The target was a DUF2693 domain-containing protein from Dysgonomonas.

Target sequence: MAQILAKKVQKISWTDTIRGMKAGQTLYCTLKERLSVASRLSDYKKRHPEVEFSDWREIEPDKYAITCKKNCNDE

Starting antibody Fv, with the heavy (H:) and light (L:) chains each numbered sequentially: VH: EVQLVESGGGLVQPGRSLRLSCAASGFTIDDSYMHWARQVPGKGLEWVSGIYLDIDIKEYADSVKGRFAMSRDNAKNSLYLEMNSLRTEDTALYYCAKAEGDEYIINGFGMDVWGQGTTVTVSS VL: DIQMTQSPSSLSASVGDRVTITCRASQSVFKFLSWYQQKPGKAPKLLINSASKLESGVPPWFSGSGSGTDFTLTISSLQPEDFATYYCQQNLTPPFTFGQGTKVEIK

Modelled complex:
């Protein structure tokens, strides 16, 4: 039986993560990941102009956060 | 099969230090947001600290900030709470807990797995 | 910090009664509110996540409702095994504060 590799957990679609966020939820990532997240968020906003997200915030060196204010799946 | 087991509690004098351990089984802790909570016997629950281990984001209640520090040992699948400059008001049953969560989303989830707790008594 | 205030602090009820416990947040937590049950000598058990989402294995006579600042846990028909203390907790922002608890006693 194949062993599942230790959960490295980076095999997630950024688009699916963004789509699943509810108002008030915060995504955290590194600077390296932020480029990918920002790109997918930009595309998502084009498809869903009603969504709202905060500006990016640097919480600590190399740790960035963005908060969902409004998303399609709210309510 | 998911379990958390706390250990390291005991009786210590004010001003001293103690390290609590939380050993996890049935999941890898770096997939989770892990928490410490405490409860004075006969009283309510108090959130102490939390850590999203994937990107090492740590938060502490104001009452313990600067005195308590979390660390981990991934090889032992364990979370630690180092408690320094202990005070009598730190006397409590300490629980380790795991929140449900998605990768990279660290808030909005309840604590779905709890350990049995370990007792810390800070007394002269 | 977001304060969580539960009401009542304690109550007595009979088996079969409808029991309602409320939790008020000092500012909006959207739907990020959990309910826990704790029996004497035991760790808390998560009953409800995200204000209204019953956790697996939780009996169907528990329900949760609310959003923003006002939340309710309802036990539609109190059972003998539901003697416990109930806590709400906001999960929006650290510190992830708990309410002070509501002790439910059977008459």
């Amino acid at each position: 039986m194949a062993q599942i590799l230790a959960k490295k957990v980076q095999k997630i679609s950024w688009t699916d993560t963004i789509r699943g966020m509810k108002a008030g939820q915060t995504l955290y990532c590194t600077l390296k990941e932020r480029l990918s997240v920002a790109s997918r968020l930009s595309d998502y906003k084009k498809r869903h102009p009603e969504v709202e997200f905060s500006d990016w915030r640097e919480i600590e060196p190399d740790k960035y956060a963005i908060t969902c204010k409004k998303n399609c799946n709210d309510e | 099969e998911v379990q958390l087991v706390e250990s390291g509690g005991g009786l210590v004098q004010p001003g001293r230090s103690l390290r609590l351990s939380c050993a996890a089984s049935g999941f890898t802790i770096d997939d989770s947001y892990m928490h410490w909570a405490r409860q004075v016997p006969g009283k309510g629950l108090e959130w102490v600290s939390g850590i999203y281990l994937d990107i090492d984001i740590k938060e502490y209640a104001d009452s313990v900030k600067g005195r308590f520090a979390m660390s981990r040992d991934n090889a032992k699948n364990s979370l630690y709470l180092e408690m320094n400059s202990l005070r009598t008001e730190d006397t409590a049953l300490y629980y380790c807990a795991k929140a449900e969560g998605d990768e990279y989303i660290i808030n909005g989830f309840g604590m779905d797995v709890w350990g049995q707790g370990t007792t810390v008594t800070v007394s002269s | 910090d977001i304060q969580m205030t539960q009401s009542p602090s304690s109550l007595s009820a009979s088996v079969g009664d409808r029991v309602t416990i409320t939790c008020r947040a000092s500012q909006s937590v959207f739907k990020f509110l959990s309910w826990y049950q704790q029996k004497p000598g035991k760790a808390p058990k998560l009953l409800i996540n995200s204000a209204s989402k019953l956790e697996s294995g939780v009996p169907p006579w528990f329900s949760g409702s609310g959003s923003g600042t006002d939340f309710t846990l309802t036990i539609s028909s109190l059972q003998p095994e539901d003697f416990a203390t109930y806590y709400c907790q906001q999960n929006l922002t650290p510190p992830f504060t708990f309410g002070q608890g509501t002790k439910v006693e059977i008459k």

All structures and all gains or losses in binding described here were computed predictions, and none was checked by experiment.

## Variant 1

H:D31I + H:D102P + L:F30Y ranked higher than the starting design and became the current lead. In CDR-L1, tyrosine lay against target A23 and G24 just as phenylalanine had. H:31 only grazed the target before and after, and H:102 made no lasting contact, so the contacts did not explain the gain.

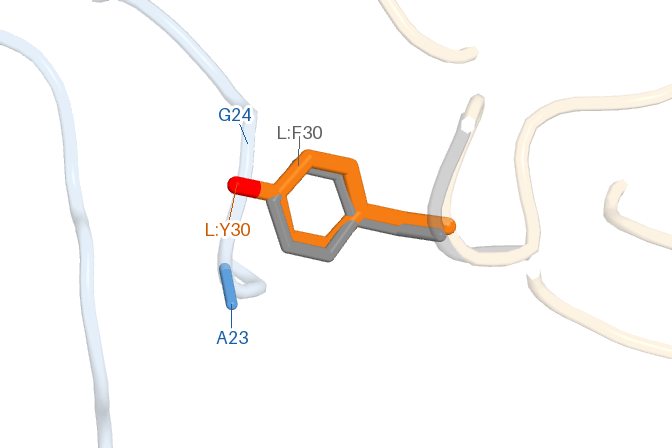
L:F30Y beside target A23 and G24, with the old side chain gray, the new one orange and target residues blue. The close-ups each come from a single predicted structure, whose polar contacts are dashed; the text goes by what most predictions agree on, which may be fewer bonds.

## Variant 2

With H:D54K + H:I55V + L:K31S, the modelled interaction got stronger, and all three were carried forward. The pose shifted. In CDR-H2, H:V55 kept target C29, lost Y28, and touched K63 instead of hydrogen-bonding to it through the backbone. H:K54 came near the like-charged target K11, and L:S31 lost a faint contact with target E75. Nothing here clearly accounted for the improvement.

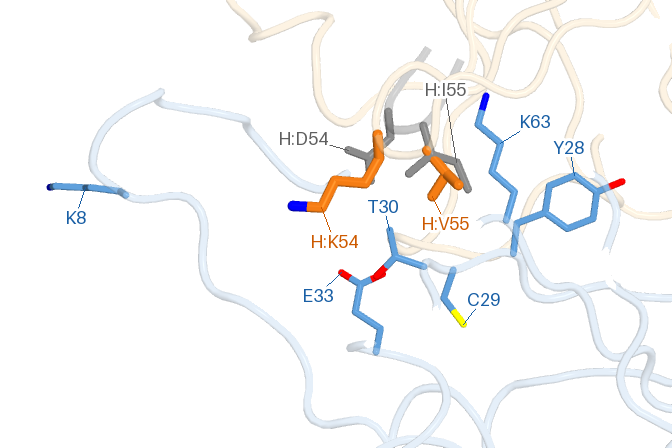
H:I55V and H:D54K with target K8, Y28, C29, T30, E33 and K63.

## Variant 3

H:I105S + H:N107Q + L:F32Y ranked far lower than the current lead. In CDR-H3, H:I105 had nestled against target T17, M21, Q25 and L27, while H:N107 had hydrogen-bonded to the backbone of target G24 and T26. L:F32 had covered target A23 to Q25. The variant could not be placed reliably, so lost hydrophobic packing and disturbed hydrogen bonds were only plausible causes.

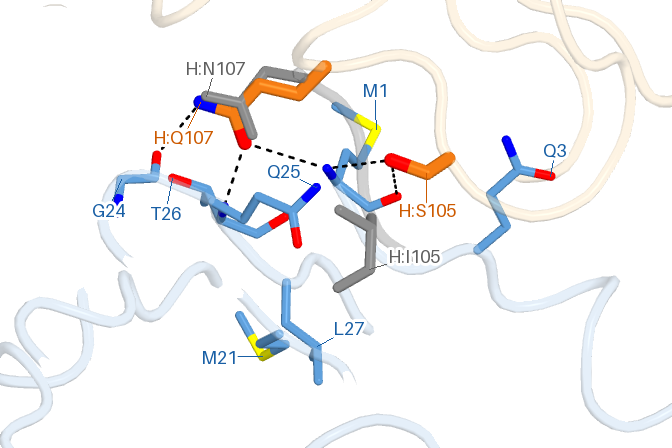
H:N107Q and H:I105S with target residues including M21, G24, Q25, T26 and L27.

## Variant 4

H:F27Y + H:I105L + H:I106V was predicted to be very harmful. H:L105 kept target M21 and L27 but lost T17 and Q25, suggesting that side-chain shape mattered as well as hydrophobicity. H:V106 preserved the contacts with target T26 and Y28, and H:Y27 stayed off the interface. The pose shifted, and a new salt bridge from H:K54 to target E33 did not compensate.

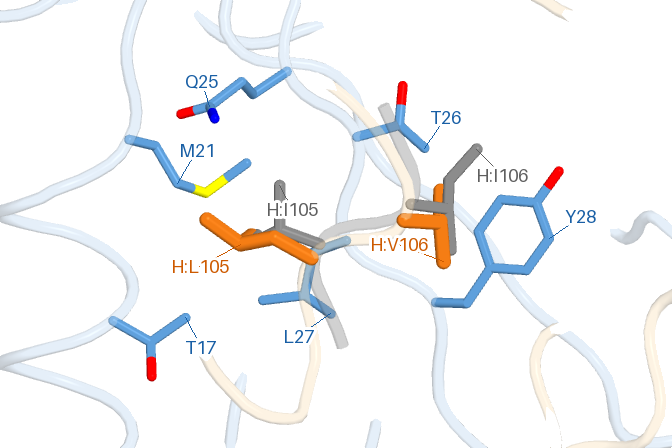
H:I105L and H:I106V with target T17, M21 and Q25 to Y28.

## Variant 5

H:I57M + H:I105L + H:F109T was far inferior by the score. Leucine at H:105 again gave up target T17 and Q25. H:M57 held target Y28 but lost K63, and H:T109 no longer brushed target Q25. The repeated pattern cast suspicion on the leucine without isolating it.

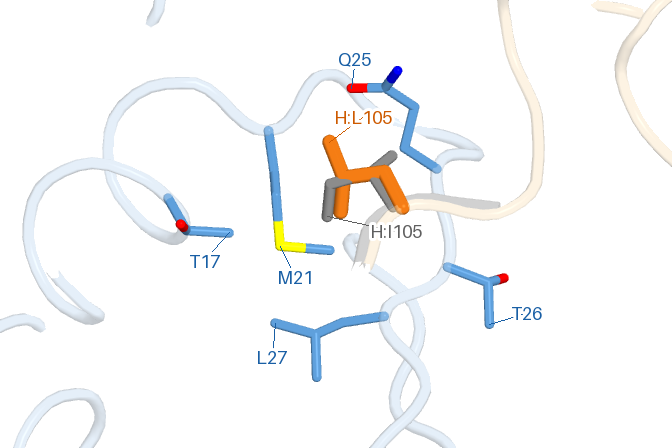
H:I105L with target T17, M21, Q25, T26 and L27.

## Variant 6

The modelled interaction got weaker with H:F27L + H:G108S + L:F32H. H:S108 hydrogen-bonded to target Q25, and L:H32 to the backbone of target A23, while H:L27 made no steady contact. However, the pose shifted, L:32 stopped packing against target A23 and Q25, and H:N107 lost its backbone bond to Q25. The new polar contacts may have displaced better ones.

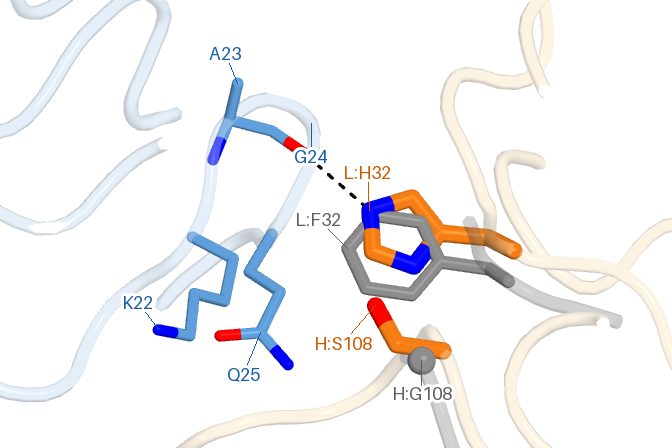
L:F32H and H:G108S with target K22 to Q25.

## Variant 7

H:V55I + H:Y104A + H:F109S was predicted to be harmless but was not kept. Alanine at H:104 lost target L27 and E33 yet retained W14 and the backbone-to-backbone bond with Y28. H:S109 sat clear of the target. Wider packing by H:I55, across target Y28 to T30, and a salt bridge from H:K54 to target E33 may have offset the missing ring.

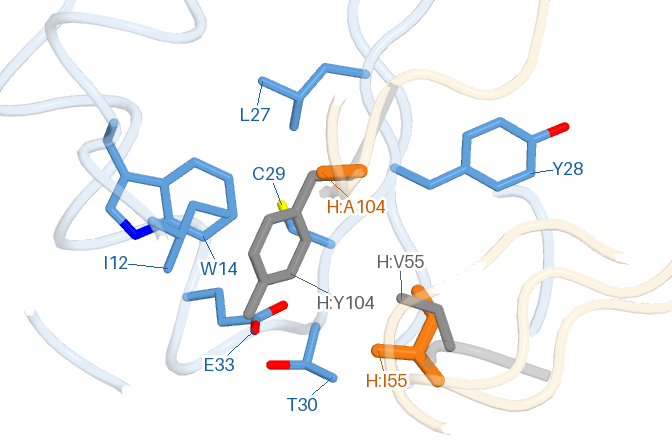
H:Y104A and H:V55I with target residues including W14, Y28, C29 and E33.

## Variant 8

H:G26W + H:V55D + H:I106V ranked about level with the current lead, which stayed. H:D55 lost target C29 but made a backbone hydrogen bond to K63, as H:D56 lost its own. H:K54 paired with target E33, and H:W26 merely skimmed target I4 and A6. H:V106 again preserved its contacts, suggesting that valine was tolerated there.

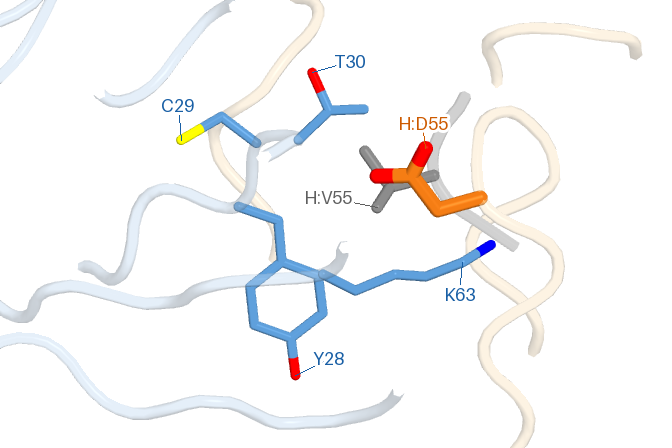
H:V55D with target Y28, C29, T30 and K63.

## Variant 9

H:F27Y + H:E100Q + L:Y30T ranked much lower. The ring at L:30 had covered target A23 and G24, whereas threonine scarcely reached A23. H:Y27 only grazed target L5 and A6, and H:Q100 had no stable partner. The missing ring was the clearest interface loss, although the heavy-chain substitutions could have acted indirectly.

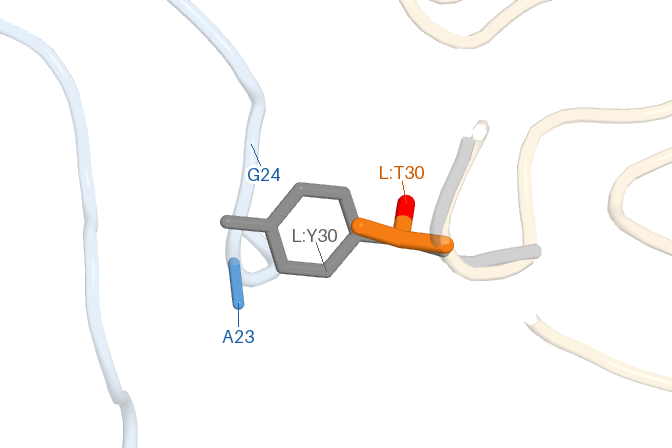
L:Y30T with target A23 and G24.

## Variant 10

H:G26D + H:Y104W + H:D112E left the modelled interaction about unchanged and was not adopted. Tryptophan kept the tyrosine's packing and its backbone bond to target Y28, adding target C29 but losing the hydrogen bond to E33, perhaps an even trade. H:D26 touched target L5, while H:E112 remained out of contact.

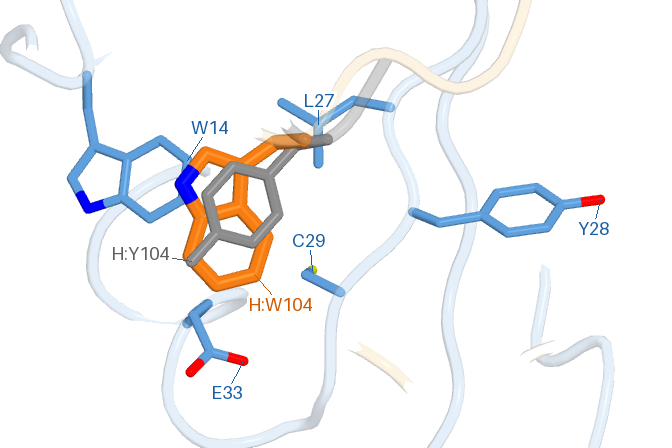
H:Y104W with target W14, L27, Y28, C29 and E33.

## Variant 11

By the score, H:I31L + H:Y104I + L:Y30N was greatly inferior. H:I104 packed against target I12, W14, T17 and L27 but lost E33 and the backbone bond to Y28. Alanine and tryptophan had both kept that bond, so its loss may have mattered. Meanwhile, L:N30 exchanged ring packing for a hydrogen bond to the target A23 backbone, and H:L31 lost target V9.

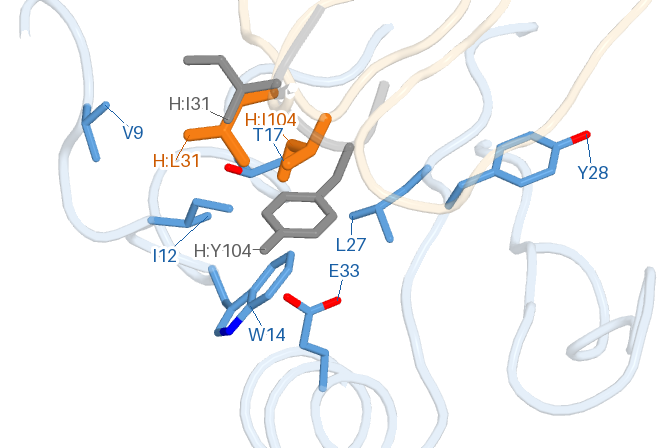
H:Y104I and H:I31L with target residues including V9, W14, Y28 and E33.

## Variant 12

H:F27N + L:Y30A + L:F32M was predicted to be neutral, and the current lead stood. L:A30 hardly reached target A23, L:M32 kept only target Q25, and H:N27 made no lasting contact. The pose shifted and H:Y104 gained target I12. The contacts did not fully explain this tolerance, but the light-chain rings were evidently not always required.

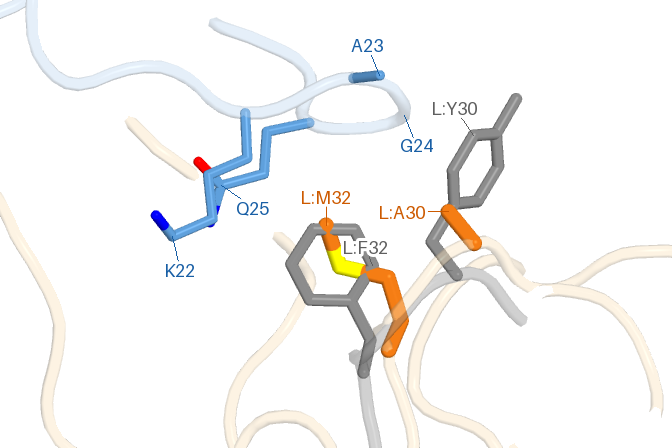
L:F32M and L:Y30A with target K22 to Q25.

## Variant 13

H:V55Y + H:P102T + L:Y30G made the modelled interaction much weaker. H:Y55 spread over target Y28 to T30 and K63 and hydrogen-bonded to E33, while H:T102 met target I12. Against this, L:G30 lost contact altogether, the pose shifted, H:D56 lost its bond to target K63, and H:Y104 stopped packing against target E33. These losses apparently outweighed the additions.

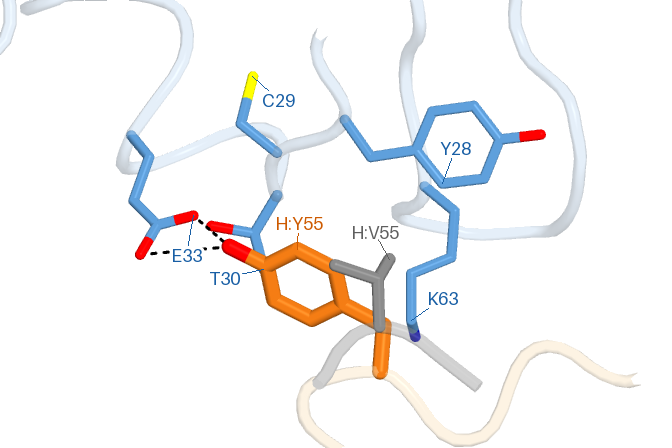
H:V55Y with target Y28, C29, T30, E33 and K63.

## Variant 14

H:I57V + H:I105L + L:Y30T ranked far below the current lead. H:V57 retained target Y28 and K63. H:L105 kept target T17 this time but again lost Q25. L:T30 only brushed target A23, and L:F32 also slipped off that residue. Thinner coverage of target A23 to Q25 was a possible cause.

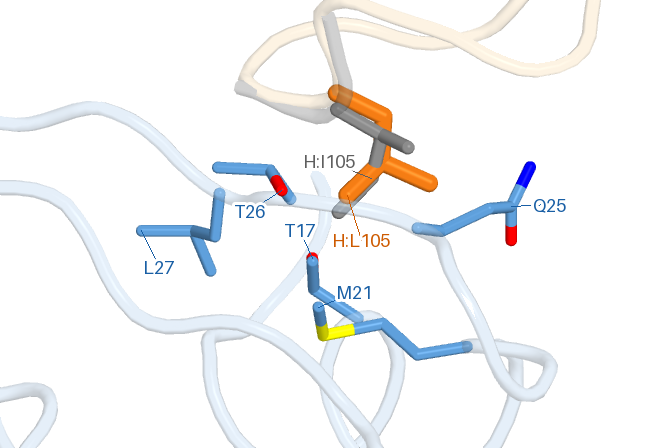
H:I105L with target T17, M21 and Q25 to L27.

## Variant 15

H:I31D + H:E103P + L:K53T was superior by the score and became the current lead. Glutamate at H:103 had only skimmed target K11 and T17, whereas proline rested against target I12, as H:Y104 now did too. Proline may have added nonpolar contact and stiffened CDR-H3, though its effect was not isolated. Restoring H:D31 gave up target V9, and L:53 had no steady contact either way.

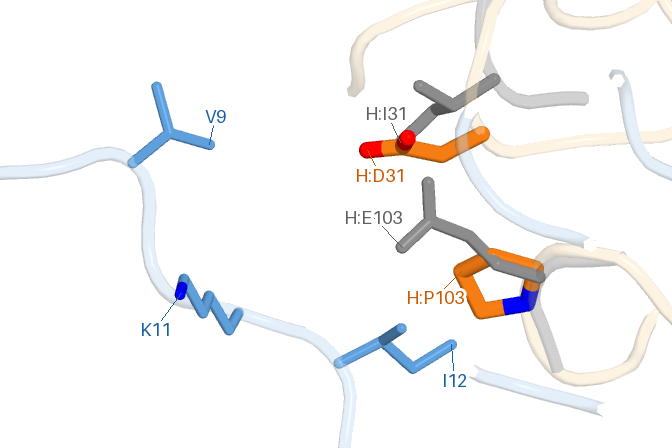
H:E103P and H:I31D with target V9, K11 and I12.

## Variant 16

H:Y104D + H:I105R + H:F109R was predicted to be severely harmful. No trustworthy pose emerged, so the new contacts were unknown. H:Y104 and H:I105 had covered target I12, W14, M21 and L27, and charged replacements probably suited this nonpolar surface poorly. Aspartate might also have been repelled by target E33.

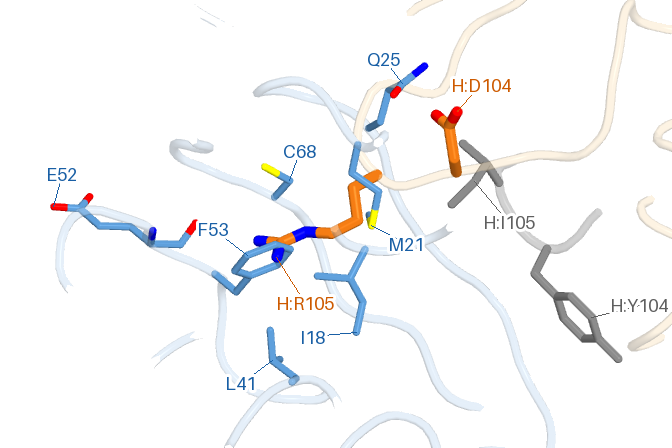
H:I105R and H:Y104D, laid onto the earlier design's pose, with target residues including I18, M21 and Q25.

## Variant 17

H:D56E + L:Y30L + L:F32D ranked lower. H:E56 kept the backbone bond to target K63 but lost the salt bridge. L:L30 lost target G24, and L:D32 only grazed target A23, where phenylalanine had spanned K22 to Q25. A new hydrogen bond from L:S50 to target K22 seemed insufficient to make up for this.

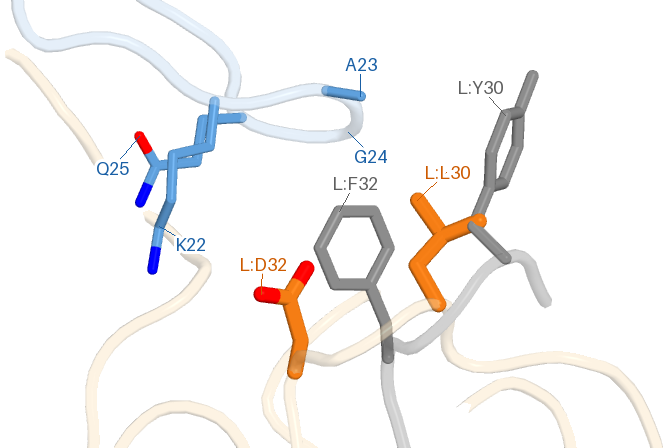
L:F32D and L:Y30L with target K22 to Q25.

## Variant 18

With H:Y52L + L:Y30F + L:F32L, the modelled interaction weakened. H:L52 settled against target Y28, and L:F30 kept the tyrosine's contacts. L:L32 held target K22, G24 and Q25 but lost A23. Leucine may have covered this loop less well than a flat ring, although the contacts changed too little to settle the cause.

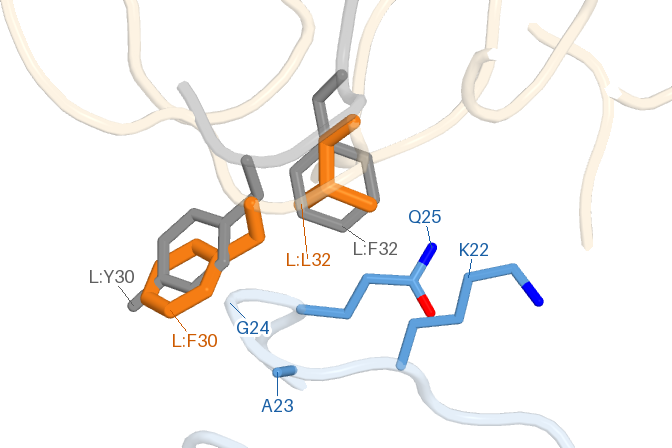
L:F32L and L:Y30F with target K22 to Q25.

## The final design

Variant 15 was the best overall and ranked far higher than the start, with a confidently predicted interface. It carried H:D54K + H:I55V + H:D102P + H:E103P + L:F30Y + L:K31S + L:K53T.

Final sequence: VH: EVQLVESGGGLVQPGRSLRLSCAASGFTIDDSYMHWARQVPGKGLEWVSGIYLKVDIKEYADSVKGRFAMSRDNAKNSLYLEMNSLRTEDTALYYCAKAEGPPYIINGFGMDVWGQGTTVTVSS VL: DIQMTQSPSSLSASVGDRVTITCRASQSVYSFLSWYQQKPGKAPKLLINSASTLESGVPPWFSGSGSGTDFTLTISSLQPEDFATYYCQQNLTPPFTFGQGTKVEIK

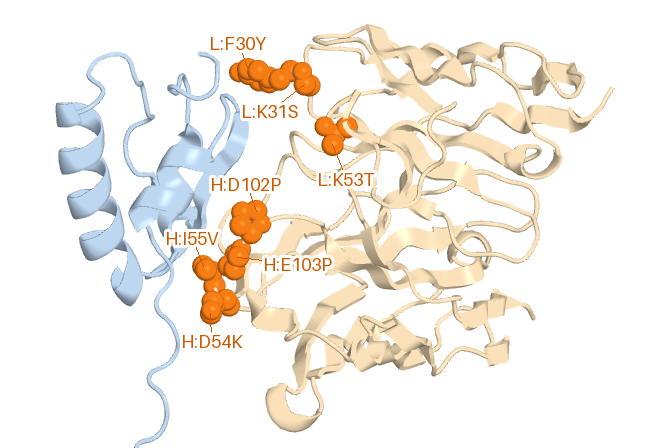
The final complex, with the target pale blue, the binder pale orange and side chains that differ from the start as orange spheres.

The predictions favored a CDR-H3 running along the target's G24 to Y28 strand, held by backbone bonds from H:Y104 and H:I106 and by the amide of H:N107. They favored isoleucine at H:105 against target T17, M21, Q25 and L27. Every variant replacing it ranked far lower, although each also carried other substitutions. H:104 tolerated small or aromatic side chains where its backbone bond survived, and the best design placed H:P103 against target I12.

On the flanks, the predictions favored aliphatic residues at H:55 and H:57 near target Y28, with aspartate at H:56 facing target K63, although H:55 also tolerated aspartate. Aromatic rings at L:30 and L:32 generally suited target K22 to Q25, despite one neutral variant lacking both. The changes to avoid were those that put charges at H:104 and H:105, reshaped H:105, or added contacts at the expense of the existing backbone hydrogen bonds in CDR-H3.